# Reading a minibinder interface on Gene 5.7 protein

Our target was Gene 5.7 protein, a small protein that offered a binder both helices and loops to hold.

Target sequence: MSDYLKVLQAIKGCPKTFQSNYVRNNASLVAEAASRGHISCLTTSGRNGGAWEITASGTRFLKRMGGCV

The starting minibinder, 83 residues long: SRPARIIRASLERFYREAKAAGGSPTAIVRLVKASSPELIQFLIDMGFDINDPNDLRDLLNAFGKNKEHFFKWVDDKVAALQQ

Folding the sequences together gives this model.
Amino acid sequence: MSDYLKVLQAIKGCPKTFQSNYVRNNASLVAEAASRGHISCLTTSGRNGGAWEITASGTRFLKRMGGCV
Amino acid sequence: SRPARIIRASLERFYREAKAAGGSPTAIVRLVKASSPELIQFLIDMGFDINDPNDLRDLLNAFGKNKEHFFKWVDDKVAALQQ
């Protein structure tokens, strides 16, 4: 499984705050995932929640690519 | 599922103990390091830094939000690692 899919899986199971070493150690893949809309730091009200969470788009991408099994 | 059962039990104990310690960053790191070897190895395999209280707090928050959903995630990942 690609490192990109591993990052999406990790965030799906465990949302990651910006200050975590996970986010630091995976900065480029996190940036890519955010740019693609697969993760977001926005709450439902549109405010910055301080953590990355998987989006519906990211979940669909993971399922399509076999990363949820 | 034997490793998954040990990991799940260790997570429940870790969550309980961390909560009793008030979520202290220093206590969280000590508590996870005193947990089962199975949980420690699982967290390392999943990319957590067990010395980073921020990674560990993220773990505890996810577990506290929805324990059953989190355990499903653990079971799926353990199965994938064991293949």

The site centered on a target loop containing C14, P15, K16, T17, Q19 and S20. Helical residues flanked it, Q9, A10, K12 and G13 on one side and N21 and Y22 on the other, while E53 and V69 lay in other loops.

The binder met this surface with F48, D49 and D52 from a loop, N54, D55, D58 and A62 from helix 4, and W73 and K77 from helix 5. All the structures and binding effects here came from computation, not measurement. Let us take the mutants in order, comparing each with the incumbent, the best design up to that point. Every edit was made in the binder.

## 1. D49W and A62M

The first mutant, D49W with A62M, was computed to be strongly unfavorable. In the binder's loop, D49 had hydrogen-bonded to target N21, while A62 in helix 4 had rested against target C14. The mutant could not be placed reliably on the target. Both side chains had grown, so crowding was plausible, though neither edit could be blamed alone. The starting design remained the incumbent.

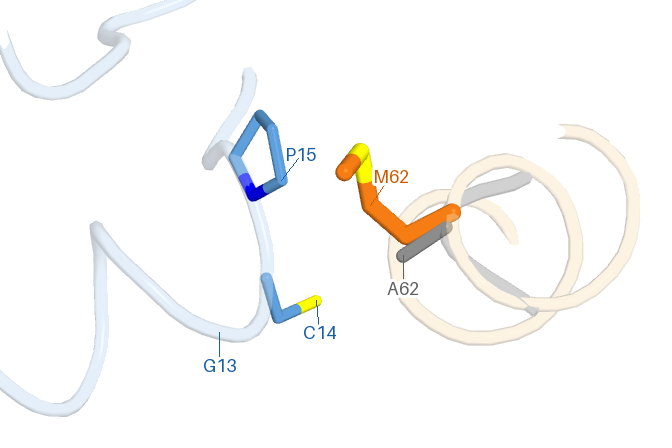
A62M is overlaid on the earlier design's pose beside target G13, C14 and P15, with the old side chain gray, the new one orange and target residues blue. Each close-up shows one of several predicted models, with close polar atoms joined by dashes; the description keeps to bonds found in a majority of the models.

## 2. W73S and K77T

Moving to helix 5, W73S with K77T was expected to reduce affinity. W73 had lain against target G13 and hydrogen-bonded to the backbone of target Q9, and K77 had also bonded to Q9. Serine and threonine only grazed those partners. Glycine leaves room for a broad, flat ring to approach, and these short replacements probably lacked the necessary reach.

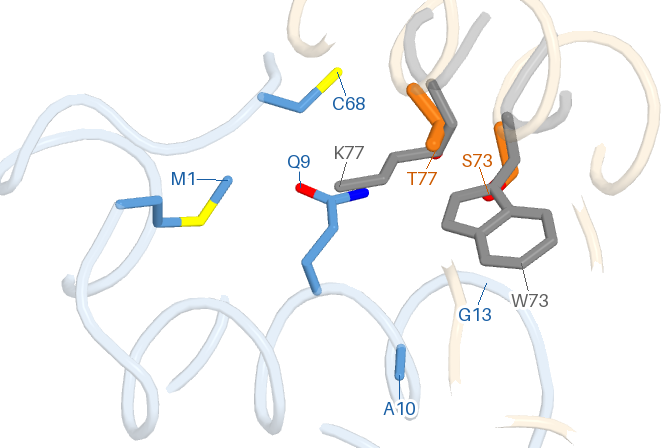
W73S and K77T are shown with target Q9, A10 and G13.

## 3. N54Y and L59F

With N54Y and L59F, both in helix 4, the modelled interface deteriorated. N54 had hydrogen-bonded to the backbone of target Q19 and leaned on S20, whereas L59 had only brushed target C14. No dependable arrangement emerged for the mutant. One or both rings may have been too bulky to sit so near the target loop.

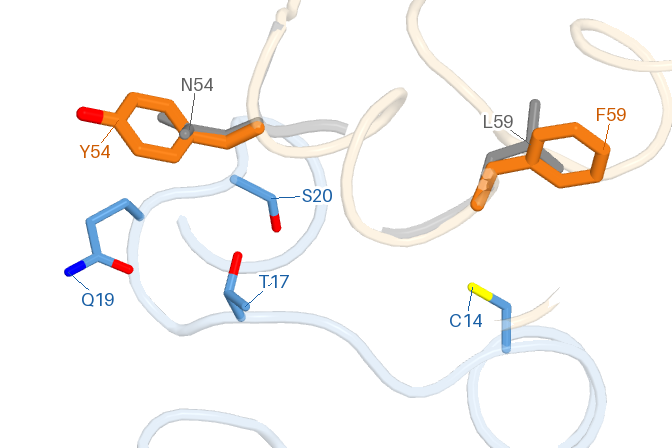
N54Y and L59F appear beside target C14, T17, Q19 and S20.

## 4. V29T

The single edit V29T was predicted to be damaging. This position in helix 2 made no persistent contact with the target before or after, so the contacts did not explain the result. Threonine resembles valine in shape but replaces a methyl group with a hydroxyl, which may have disturbed the binder's own packing.

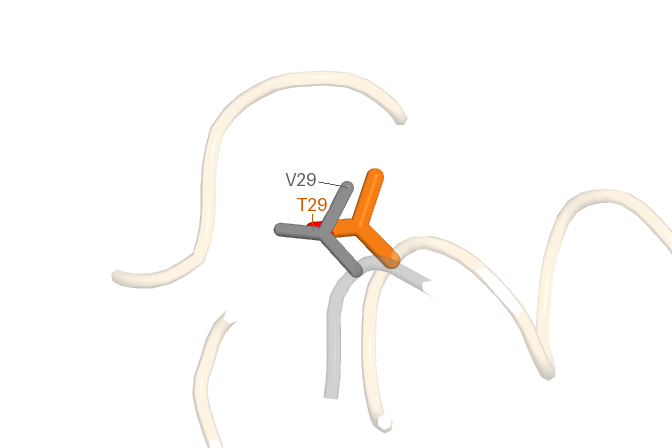
V29T is shown with no target residue near enough to draw.

## 5. M46I and D49T

Pairing M46I with D49T was expected to reduce affinity sharply. M46, in helix 3, had made only glancing contact with target Y22, while D49 had supplied its hydrogen bond to target N21. The new complex was too uncertain to read. Both replacements branch close to the backbone, which could have altered how the helix and the following loop presented themselves.

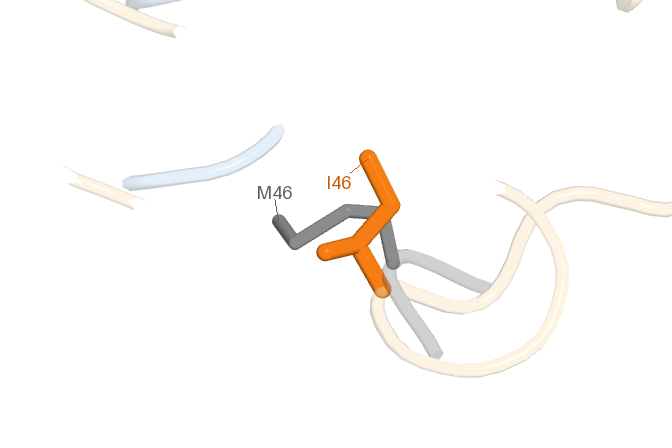
M46I is overlaid on the earlier design's pose, with no target residue close enough to draw.

## 6. D58A and K77Y

The mutant carrying D58A and K77Y was computed to be highly unfavorable. From helix 4, D58 had nestled against target K16 and T17, hydrogen-bonding to both the backbone and the side chain of T17. Alanine's side chain can make neither bond. That offered a likely explanation, but the other edit also put the bond from K77 to target Q9 at risk, and there was no trustworthy model of the complex to inspect.

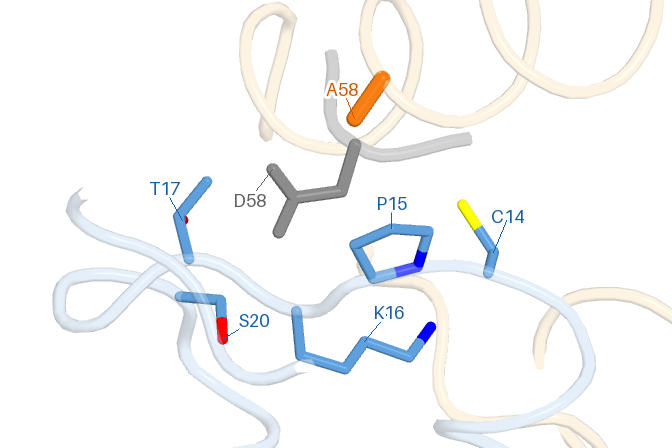
D58A is shown among target C14, P15, K16, T17 and S20.

## 7. D52T and D58H

D52T together with D58H was predicted to be severely damaging. In the binder's loop, D52 had hydrogen-bonded to the backbone of target N21, much as D58 had at target T17. The mutant's position on the target was unresolved. Aspartate is a compact, charged acceptor well suited to backbone NH groups, and simply being polar may not have been enough to replace it.

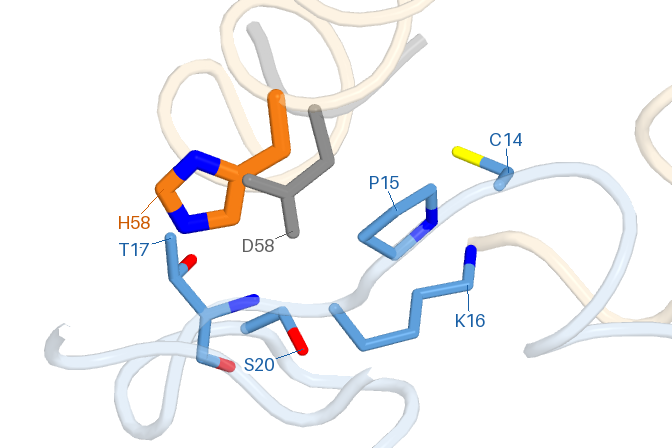
D58H is overlaid on the earlier design's pose near target P15, K16 and T17.

## 8. D58Y and L59W

The modelled interface deteriorated greatly with D58Y and L59W. These edits put large rings side by side in helix 4, where D58 had bonded to target T17 and L59 had skimmed target C14. Again the binder could not be positioned with confidence. Lost hydrogen bonds, crowding or both could have been responsible.

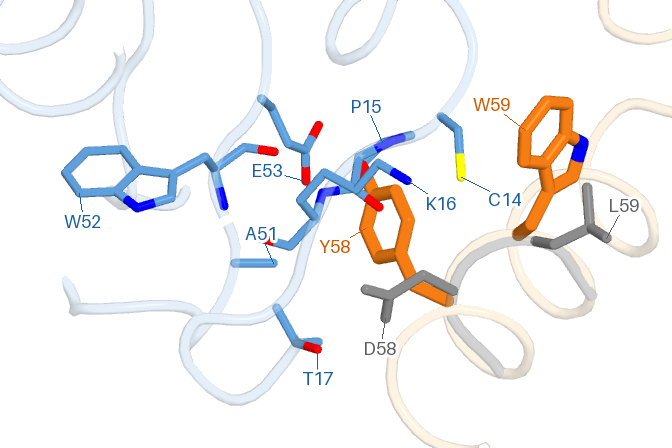
D58Y and L59W are overlaid on the earlier design's pose, with target C14 through T17 and A51 through E53.

## 9. F70N

On its own, F70N in helix 5 was computed to be unfavorable. The phenylalanine had only lightly touched target G13 and C14, and the asparagine mutant gave no reliable binding geometry. So why would such a faint contact matter? The ring may have supported the binder's fold or sheltered the interface from water, jobs that a small polar amide does poorly.

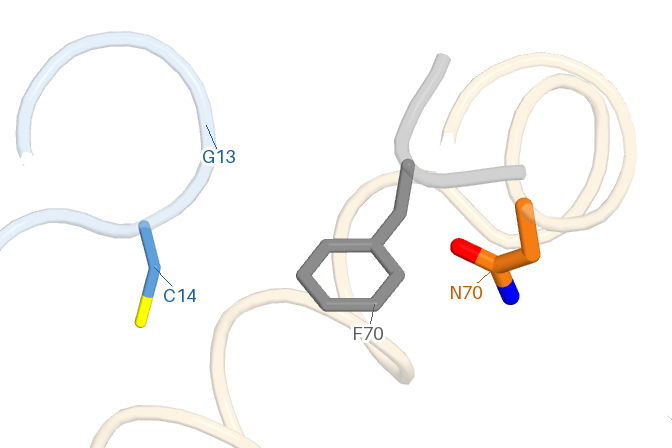
F70N appears next to target G13 and C14.

## 10. D52S and A62R

A large reduction in affinity was expected from D52S with A62R. Serine shortened the loop side chain that had reached the backbone of target N21, while arginine put a long, charged group where alanine had met target C14. Either could have upset the fit, and the new contacts could not be assigned. The incumbent was still the starting design.

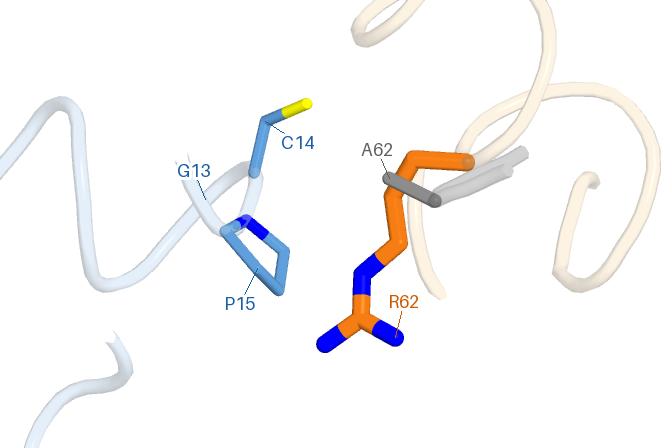
A62R is shown beside target G13, C14 and P15.

## 11. F63I and D76E

The combination of F63I and D76E was computed to be strongly favorable, and it became the incumbent. Position 63, in helix 4, had no lasting target contact with either side chain. In helix 5, D76 had none either, while the longer E76 just reached target K12.

Elsewhere, binder K65 gained a salt bridge to target E53, and binder K77 lost its packing against target Q9 but kept its hydrogen bond. An adjustment in how the helices sat might explain this, though the two edits were never separated. Both were carried forward.

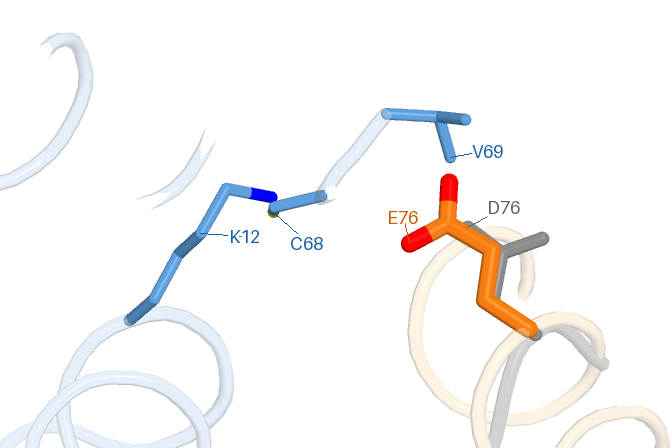
D76E is shown with target K12, C68 and V69.

## 12. K77Q

K77Q, in helix 5, was expected to enhance affinity, and it was kept in the new incumbent. Glutamine hydrogen-bonded to target Q9 as lysine had, so that bond needed no positive charge. The gains appeared farther away: binder M46 settled against target A10, binder D49 against target N21, and binder D55 formed a salt bridge with target K16. The shorter, neutral side chain perhaps let the whole binder seat better.

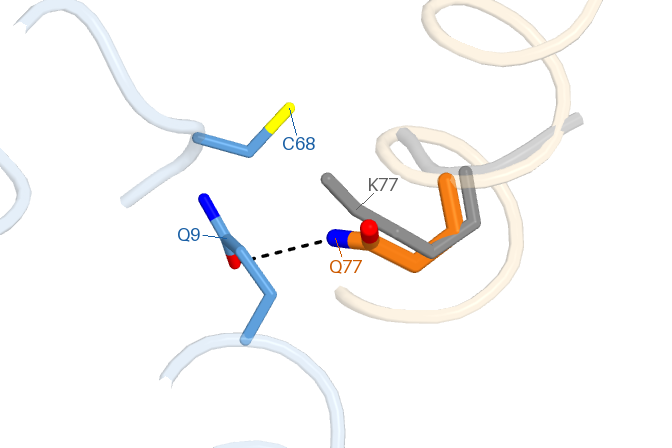
K77Q appears alongside target Q9 and C68.

## 13. A34E and L59V

With A34E and L59V, the modelled interface improved, and both edits joined the incumbent. Position 34, in helix 2, still had no regular target contact, and V59 brushed target C14 as leucine had. Around them, binder F48 came against target Y22, binder F70 met target G13, and binder D55 added a backbone hydrogen bond with target K16. Trimming position 59 may have allowed a closer approach, although a contribution from E34 could not be excluded.

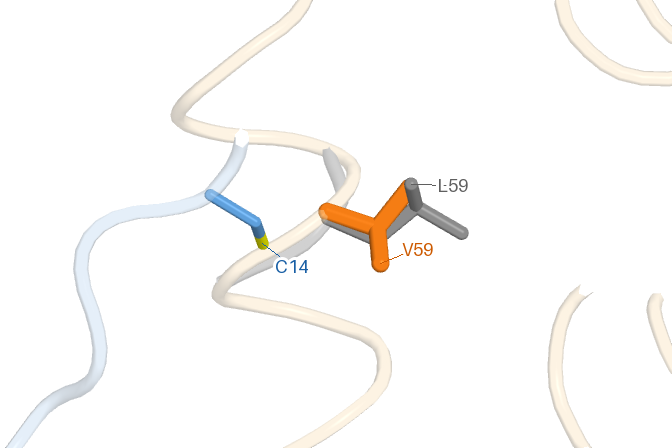
L59V is shown next to target C14.

## 14. D52E and D55E

Lengthening two aspartates, through D52E and D55E, was predicted to be very damaging. In the loop, E52 retained the bond to the backbone of target N21. In helix 4, E55 kept the bond to the backbone of target Y22 and now engaged S20 and N21, but gave up both the salt bridge and the backbone bond with target K16.

Binder D49 and N54 lost packing as well. Since the charges were unchanged, the extra methylene groups probably spoiled the spacing of this polar network. The incumbent kept its aspartates.

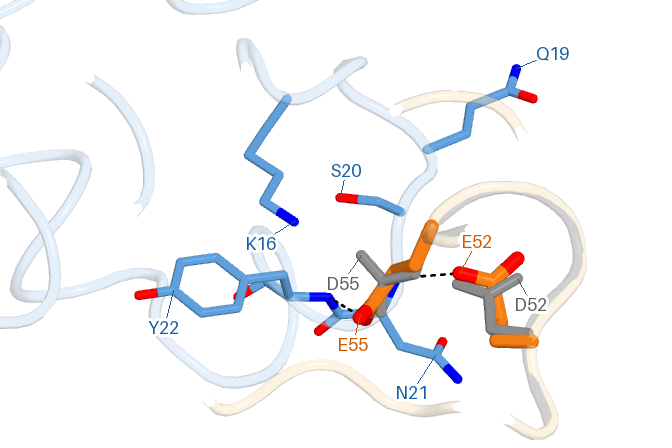
D55E and D52E are shown with target K16, Q19, S20, N21 and Y22.

## 15. A62I and E76Y

A62I with E76Y was computed to be markedly unfavorable, and neither was kept. In helix 4, I62 touched target P15 as well as C14, and in helix 5, Y76 lay against target V69, as E76 did in the incumbent. Yet binder M46 lost its packing with target A10, binder F48 lost target Y22, and binder D55 lost its backbone bond with target K16. Added bulk in one place may have levered the partners apart in others.

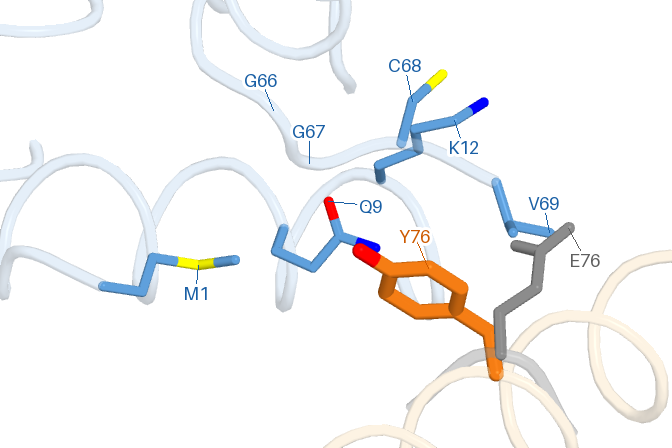
E76Y appears among target residues including Q9, K12, C68 and V69.

## 16. D49Q and V59F

D49Q with V59F was expected to reduce affinity greatly, so the incumbent stood. In the loop, Q49 gave up the hydrogen bond to target N21 and merely skimmed N25. In helix 4, F59 pressed more fully against target C14 than valine had.

Binder D52 gained a hydrogen bond to target N21, and binder Q77 gained packing with target Q9. However, binder N54 lost its packing with target Q19, and binder D55 lost both links to target K16. The new contacts apparently could not repay those losses, whichever edit caused them.

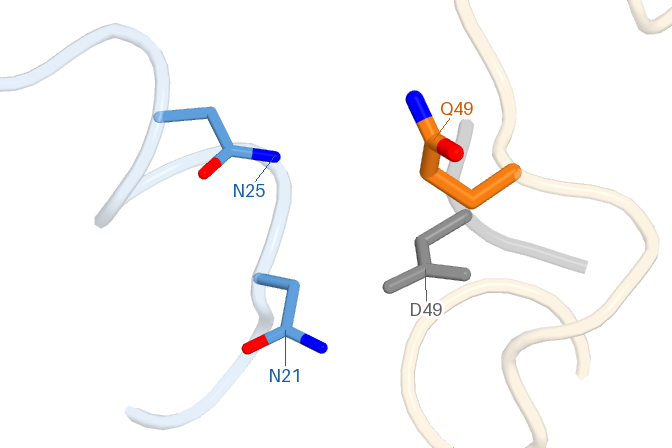
D49Q is shown with target N21 and N25.

## What this target wants from a binder

The best design overall was mutant 13, which carried A34E, L59V, F63I, D76E and K77Q and was computed to be far more favorable than the start.

Its sequence: SRPARIIRASLERFYREAKAAGGSPTAIVRLVKESSPELIQFLIDMGFDINDPNDLRDVLNAIGKNKEHFFKWVDEQVAALQQ

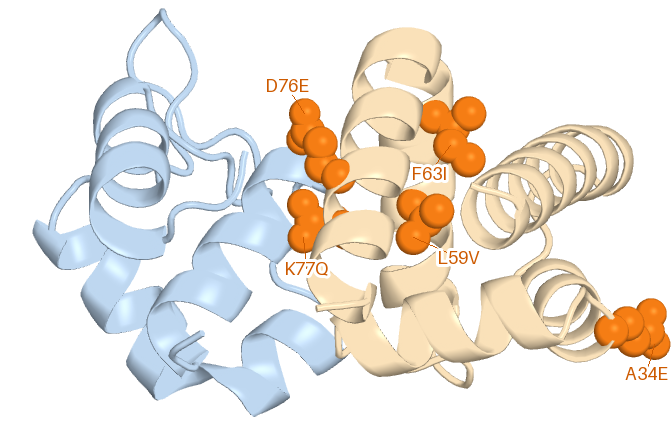
The whole final complex is shown with the target pale blue, the binder pale orange and the side chains that differ from the start as orange spheres.

So what should we take away? The predictions favored short polar side chains along the target's central loop and the helix after it. Binder D49 and D52 held target N21, binder N54 lay against target Q19 and S20, binder D55 joined target K16 and Y22, and binder D58 bonded to target T17.

Beside that network, they favored a nonpolar surface. Binder M46, F48, F70 and W73 together covered target A10, G13 and C14, with small residues, A62 and V59, near the cysteine. At the edges, the preferred design paired binder K65 with target E53, binder E76 with target V69, and a neutral hydrogen-bonding Q77 with target Q9.

The predictions went against mutants that replaced the interface aspartates, even with glutamate, added bulk at binder positions 59 or 62, or removed the ring of W73, although all of that evidence came from paired edits. Single edits also argued against making binder V29 or F70 polar. Overall, the models favored aspartates of just the right reach beside a hydrophobic patch that left target C14 uncrowded.